The target is an SH3 domain-containing protein from Flavobacteriales, or possibly one domain of it. The site spans strands and loops and mixes aromatic, polar and charged residues.

Target sequence: MKIKLLKILEDYKTKYENPMVLNIGEKVKLGQEEKEEKWKGWIWAESATNQGWVPIQILALGEDNKTATILEFYSSKELNVKKGDLVEKIKSLNGWTWVKNLKTGNEGWIPDEIIG

Starting nanobody: DVQLVESGGGLVQPGGSLRLSCAASGRTVSRDAVGWFRQAPGKAREFVVAINYGGTTEDAVSLEGRFTISRDNAKNTVYLQINSLRPEDTAVYYCASLPPGPFTLSTEEEDYDYWGQGTLVTVSS

Predicted complex (target, then binder):
Amino acid sequence: MKIKLLKILEDYKTKYENPMVLNIGEKVKLGQEEKEEKWKGWIWAESATNQGWVPIQILALGEDNKTATILEFYSSKELNVKKGDLVEKIKSLNGWTWVKNLKTGNEGWIPDEIIG
Amino acid sequence: DVQLVESGGGLVQPGGSLRLSCAASGRTVSRDAVGWFRQAPGKAREFVVAINYGGTTEDAVSLEGRFTISRDNAKNTVYLQINSLRPEDTAVYYCASLPPGPFTLSTEEEDYDYWGQGTLVTVSS
Repeated sequence: MKIKLLKILEDYKTKYENPMVLNIGEKVKLGQEEKEEKWKGWIWAESATNQGWVPIQILALGEDNKTATILEFYSSKELNVKKGDLVEKIKSLNGWTWVKNLKTGNEGWIPDEIIG
Repeated sequence: DVQLVESGGGLVQPGGSLRLSCAASGRTVSRDAVGWFRQAPGKAREFVVAINYGGTTEDAVSLEGRFTISRDNAKNTVYLQINSLRPEDTAVYYCASLPPGPFTLSTEEEDYDYWGQGTLVTVSS
């Protein structure tokens, strides 16, 4: 498998780090939303330890669409990057890309609009 | 995708209070995190307070709890209540929104996608 390298087009910095971590098979409670109005592939979920937006692609919805089982490991961690950095693309979901910084080995989400 | 317009700024005496509004149009921001930032003359823009969909708030510790954020989803509007105003609170106040994504909240302006034009608060002696 070939590594997909991306170039960072502008600095991206975050200071708030309270990532949601969800393991395969974990059950979550979905937020109270109108059923037809999921925000561009993100749905609110509450785990035993945290709450946050989760990609719909990793959920197996339960009855009534009020609960779900997690289908793959998920972390909401962001990554600080600078213009010109090279990163390895790992996956993209719903306007965000999970990357690995080649200098540090650190991984996290960055928004698609800063990637070349 | 969304337009944000701040209002409620003006001239106020030290020790006074003021409520700023951030009215959203184009779409609802009920699921977005909404933050307030401010920029004093000659200074970098700084974080003030934010609220997320789940109701969690975060505020800048240096502001000593004088700034309270709230939202009225029926009006598609977010408010900033500023109490015990001091001359150093003089700044242009901006609201900003962060649509759903991997985080639910942020203290960093780079995370926010949409910004208002700002409203000026002047605290005089």

Residues are numbered sequentially along each chain, not by an antibody scheme. All structures and binding effects are computed rather than measured. Each candidate makes swaps in the working design, the best nanobody so far.

## Candidate 1

L to G at position 105 removes a CDR3 side chain that rests against target Y16. The swap is predicted to weaken binding greatly, and no reliable pose emerges. Lost packing and a floppier loop are both plausible causes.

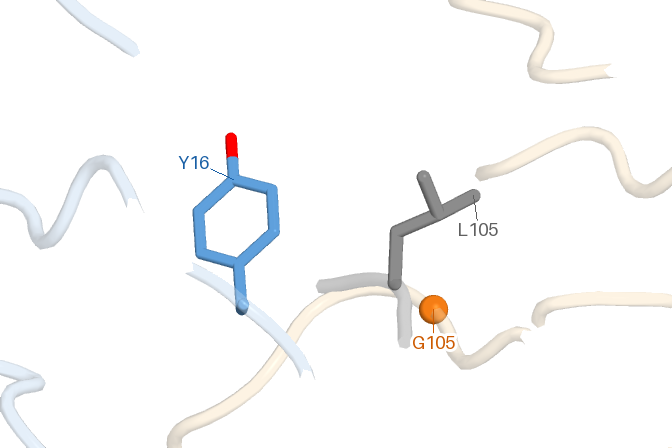
L to G at position 105 beside target Y16, with the old side chain gray, the new orange and target residues blue. These views use one predicted model apiece and draw its polar contacts as dashes; the description keeps to bonds found in a majority of the models.

## Candidate 2

CDR3 takes P to F at position 100, S to V at 106 and E to Y at 110. The proline lies against target W39, W42 and W53, while the serine grazes target T14 and the glutamate Y12 and K13. The modelled interaction gets much weaker, with no dependable pose. Phenylalanine may crowd the tryptophans, but its effect is not isolated.

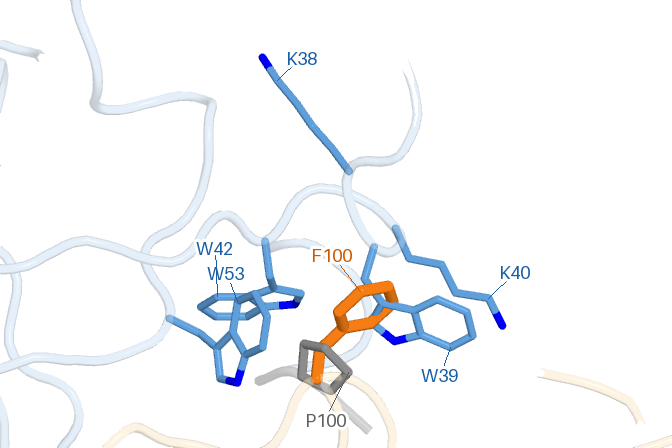
P to F at position 100, overlaid on the earlier pose near target W39, W42 and W53.

## Candidate 3

The swaps, all in CDR3, are P to A at position 102, L to F at 105 and D to T at 111. The proline nestles among target W42, S76, W96 and W109, the leucine meets target Y16, and the aspartate hydrogen-bonds to target Y12 and T14. The combination is predicted to be very damaging. The pose is uncertain, though alanine would probably fill the aromatic pocket less well.

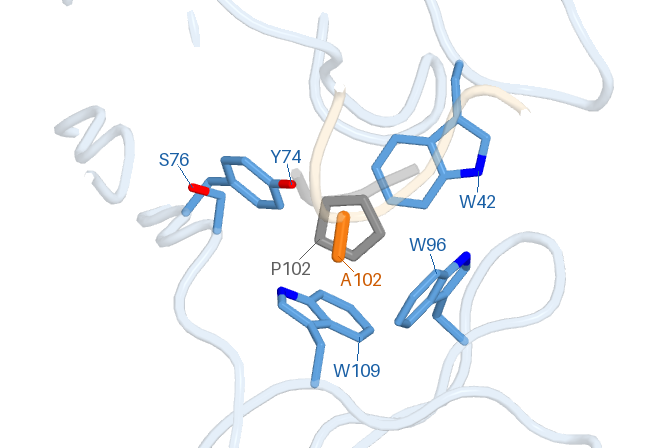
P to A at position 102, overlaid on the earlier pose near target W42, W96 and W109.

## Candidate 4

In CDR3, T to S at position 104 trims a residue touching target W44, G52 and W53, and D to K at 113 reverses a negative charge near target E113. The pair is predicted to strengthen binding and is carried forward. The serine keeps the W44 contact, the lysine brushes target P111 and E113, and binder F103 gains contact with target S76 and K77. Relief of charge repulsion is a likely contributor, although neither swap is tested alone.

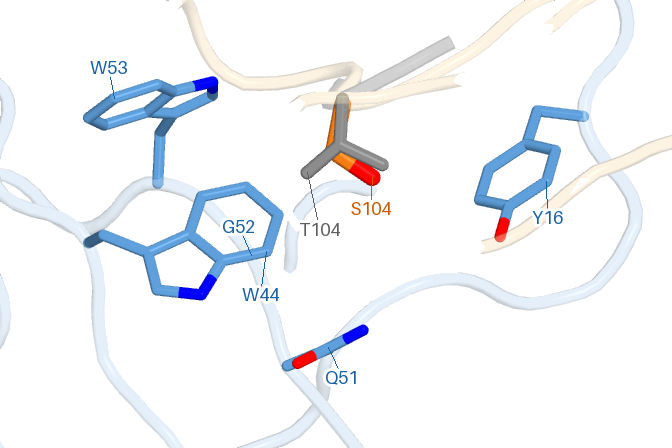
T to S at position 104 near target W44, G52 and W53.

## Candidate 5

G to R at position 54 replaces a CDR2 glycine that lightly touches target W44 and Q51. Predicted binding falls sharply, and the complex cannot be placed with confidence. Arginine may lack room, or the turn may need glycine's flexibility.

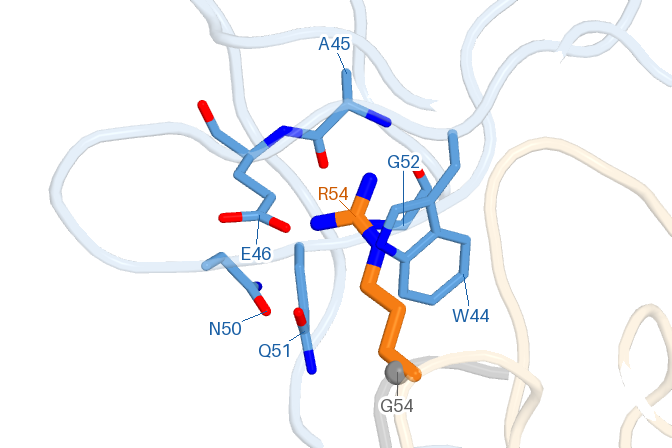
G to R at position 54, overlaid on the earlier pose near target W44 and Q51.

## Candidate 6

P to L at position 102 and L to A at 105 alter CDR3 where it meets, respectively, the target pocket around W96 and target Y16. The modelled interaction becomes far weaker and has no settled pose. The pocket may prefer a compact, rigid ring, but the shortened side chain at 105 could equally be responsible.

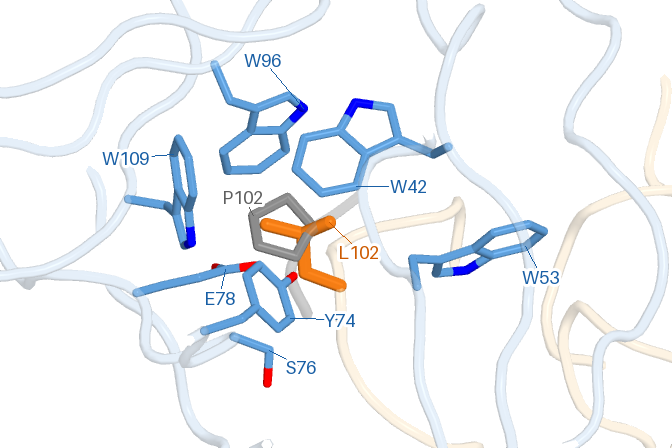
P to L at position 102 among target W42, S76, W96 and W109.

## Candidate 7

E to H at position 58 changes a CDR2 residue without steady target contact. In CDR3, E to P at 108 replaces a residue lying along target K13, T14 and K15, and D to L at 111 replaces the hydrogen-bond partner of target Y12 and T14. Together they are predicted to weaken binding severely. With no trustworthy pose, loop distortion and lost polar contacts remain conjectures.

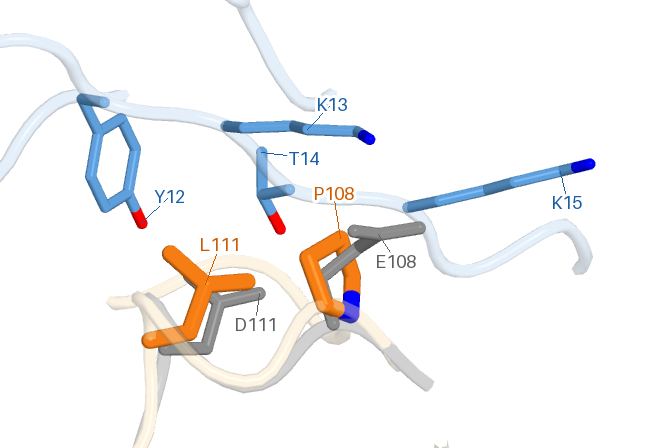
D to L at position 111 and E to P at 108, overlaid on the earlier pose beside target Y12 to K15.

## Candidate 8

CDR1 takes R to L at position 27 and R to Y at 31, alongside D to S at 111 in CDR3. Binder R27 forms a salt bridge with target E36, R31 contacts target E33 and W53, and D111 bonds to target Y12 and T14. Modelled binding is much weaker, and the pose is unresolved. Removing positive charges beside an acidic stretch may contribute.

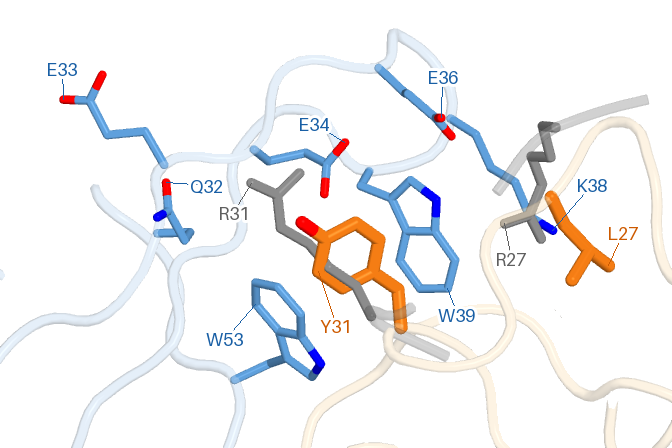
R to Y at position 31 and R to L at 27 near target E33, E36 and W53.

## Candidate 9

L to K at position 98 puts a charge on a CDR3 residue that has no steady target contact. The swap is predicted to be highly advantageous and joins the working design. The lysine forms a salt bridge with target E78, the probable source of the gain. Nearby, binder P102 now touches E78, and binder F103 trades target W96 for K15 and P19.

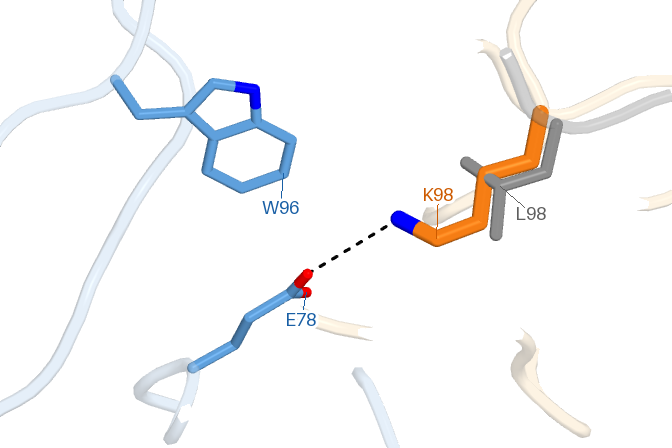
L to K at position 98 near target E78 and W96.

## Candidate 10

CDR3 receives L to N at position 105, against target Y16, and D to P at 111, the partner of target Y12 and T14. The modelled interaction weakens greatly. Asparagine only skims the target, while proline touches Y12 without the former hydrogen bonds. Either loss could matter.

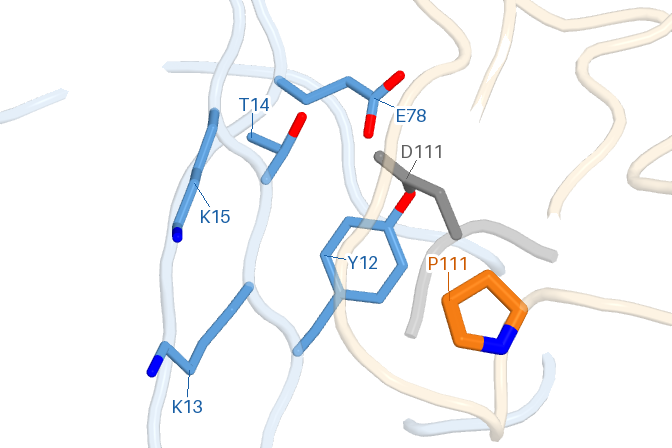
D to P at position 111 near target Y12, T14 and E78.

## Candidate 11

This candidate combines F to N at position 103, S to R at 104 and E to Y at 110, all in CDR3. The phenylalanine spreads across target T14 to Y16, P19 and S76 to E78; the serine touches target W44, and the glutamate target K13. Binding is predicted to be far weaker. Asparagine retains only E78, arginine bonds to target N50 and Q51, and tyrosine meets target Y12. Binder S106 and T107 lose their hydrogen bonds to the target K15 backbone, suggesting a less well seated loop.

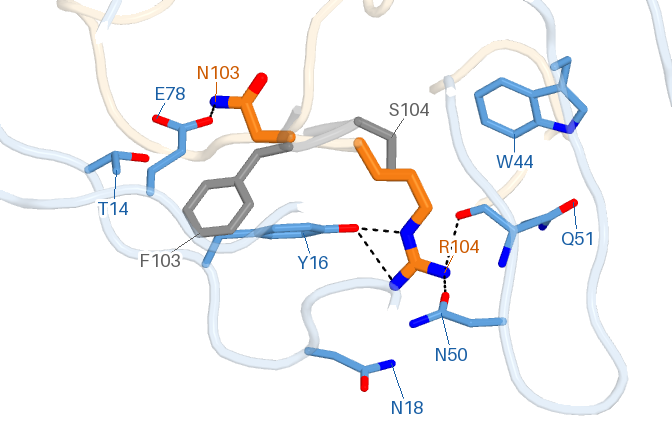
F to N at position 103 and S to R at 104 near target W44, N50, Q51 and E78.

## Candidate 12

D to G at position 111 removes the CDR3 carboxylate that bonds to target Y12 and T14 but sits near the like-charged target E78. This is predicted to be strongly damaging. Glycine hardly reaches Y12 and the pose shifts, so here the hydrogen bonds seem to outweigh the repulsion.

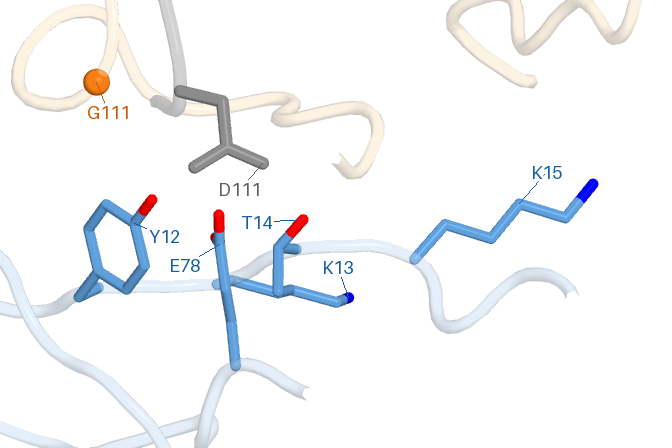
D to G at position 111 near target Y12, T14 and E78.

## Candidate 13

T to K at position 107 changes a CDR3 residue whose backbone hydrogen-bonds to that of target K15. The modelled interaction gets much weaker. That bond disappears, and binder F103 loses contact with target K15 and P19. Placing one lysine beside another may push the loop away.

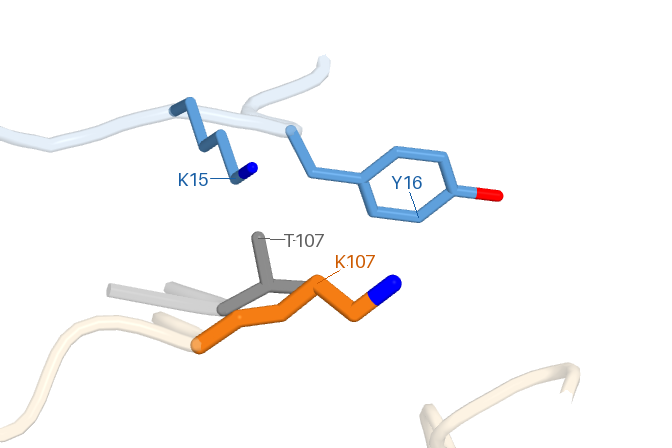
T to K at position 107 beside target K15 and Y16.

## Candidate 14

In CDR3, G to T at position 101 enlarges a residue skirting target W42, W53 and W96, and S to Y at 106 replaces a hydrogen-bond partner of the target K15 backbone. A large loss of binding is predicted. No reliable pose shows why, though either larger side chain might crowd the loop.

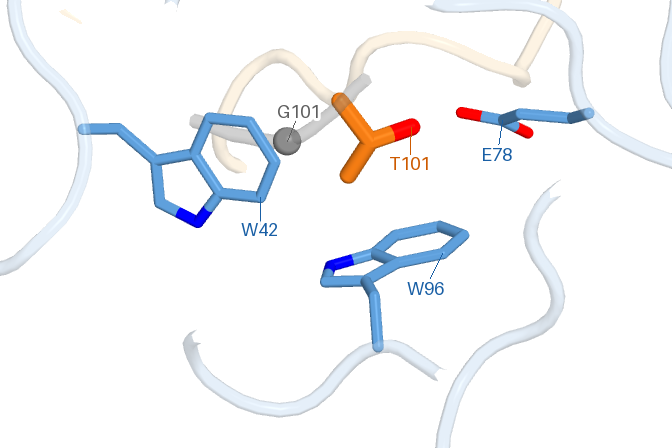
G to T at position 101, overlaid on the earlier pose near target W42, E78 and W96.

## Candidate 15

V to M at position 34, a CDR1 residue without steady target contact, accompanies F to S at 103 and D to G at 111 in CDR3. The phenylalanine covers the target loops around K15 and E78, and the aspartate bonds to target Y12 and T14. The set is predicted to strengthen binding and becomes the working design.

Serine keeps the backbone hydrogen bond to E78 and adds one from its side chain, glycine grazes Y12, and methionine makes no steady contact. Since the glycine swap alone is unfavorable in the model, one or both companions must change the balance. The new bond to E78 may do so, but an internal effect of methionine cannot be excluded.

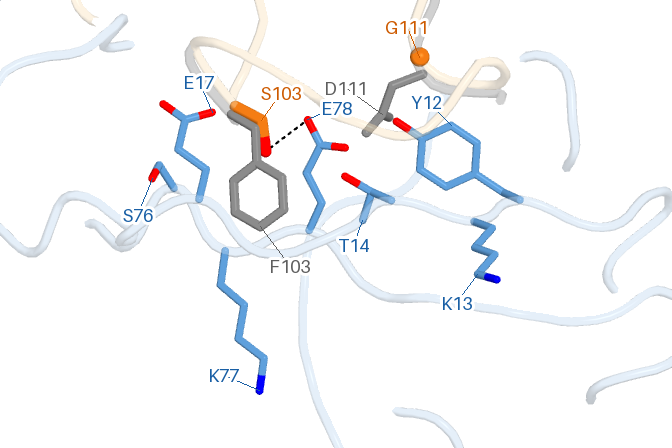
F to S at position 103 and D to G at 111 near target Y12, T14 and E78.

## Candidate 16

R to F at position 31 replaces a CDR1 arginine that hydrogen-bonds to target Q32, pairs with target E34 and leans on target W53. The swap is predicted to be tolerated, with essentially no change, and is not kept. Phenylalanine lies against target Q32 to E34 and W53, so packing may compensate for the lost polar bonds.

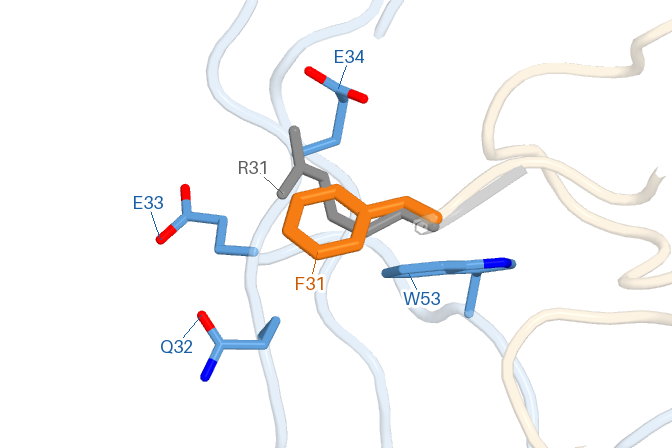
R to F at position 31 near target Q32, E33, E34 and W53.

## What the predictions favor

The best design is candidate 15, predicted to bind far more strongly than the starting nanobody. It carries the new residues M34, K98, S103, S104, G111 and K113.

Final sequence: DVQLVESGGGLVQPGGSLRLSCAASGRTVSRDAMGWFRQAPGKAREFVVAINYGGTTEDAVSLEGRFTISRDNAKNTVYLQINSLRPEDTAVYYCASKPPGPSSLSTEEEGYKYWGQGTLVTVSS

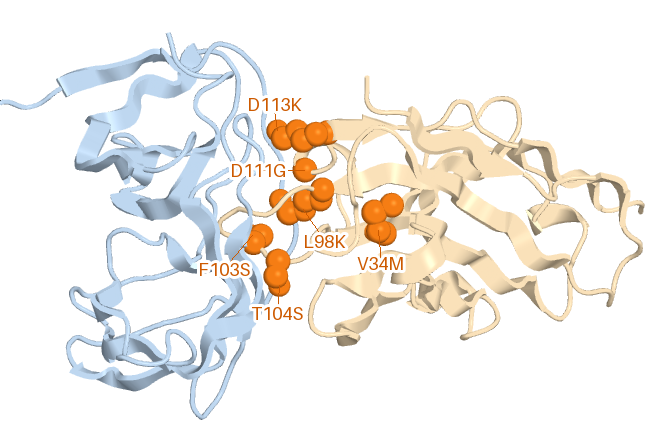
The final complex, with the target pale blue, the binder pale orange and side chains that differ from the start as orange spheres.

The predictions favor compact CDR3 residues against the target's tryptophans. Binder P99 meets target W39, P100 meets target W42 and W53, P102 fills the pocket at target W96 and W109, and S104 joins CDR2 Y53 on target W44.

Around this core, they favor positive or hydrogen-bonding side chains facing acids. The clearest case is binder K98 at target E78, which binder S103 also engages. Binder K113 pairs with target E113, and binder R27 with target E34 and E36, while position 31 accepts arginine or phenylalanine.

Single swaps argue against arginine at binder position 54, glycine at 105 and lysine at 107. Added bulk at 100 to 102 also looks unfavorable, though only in combined swaps. Binder D111 appears dispensable only alongside M34 and S103, so a swap is best judged in the design that will carry it.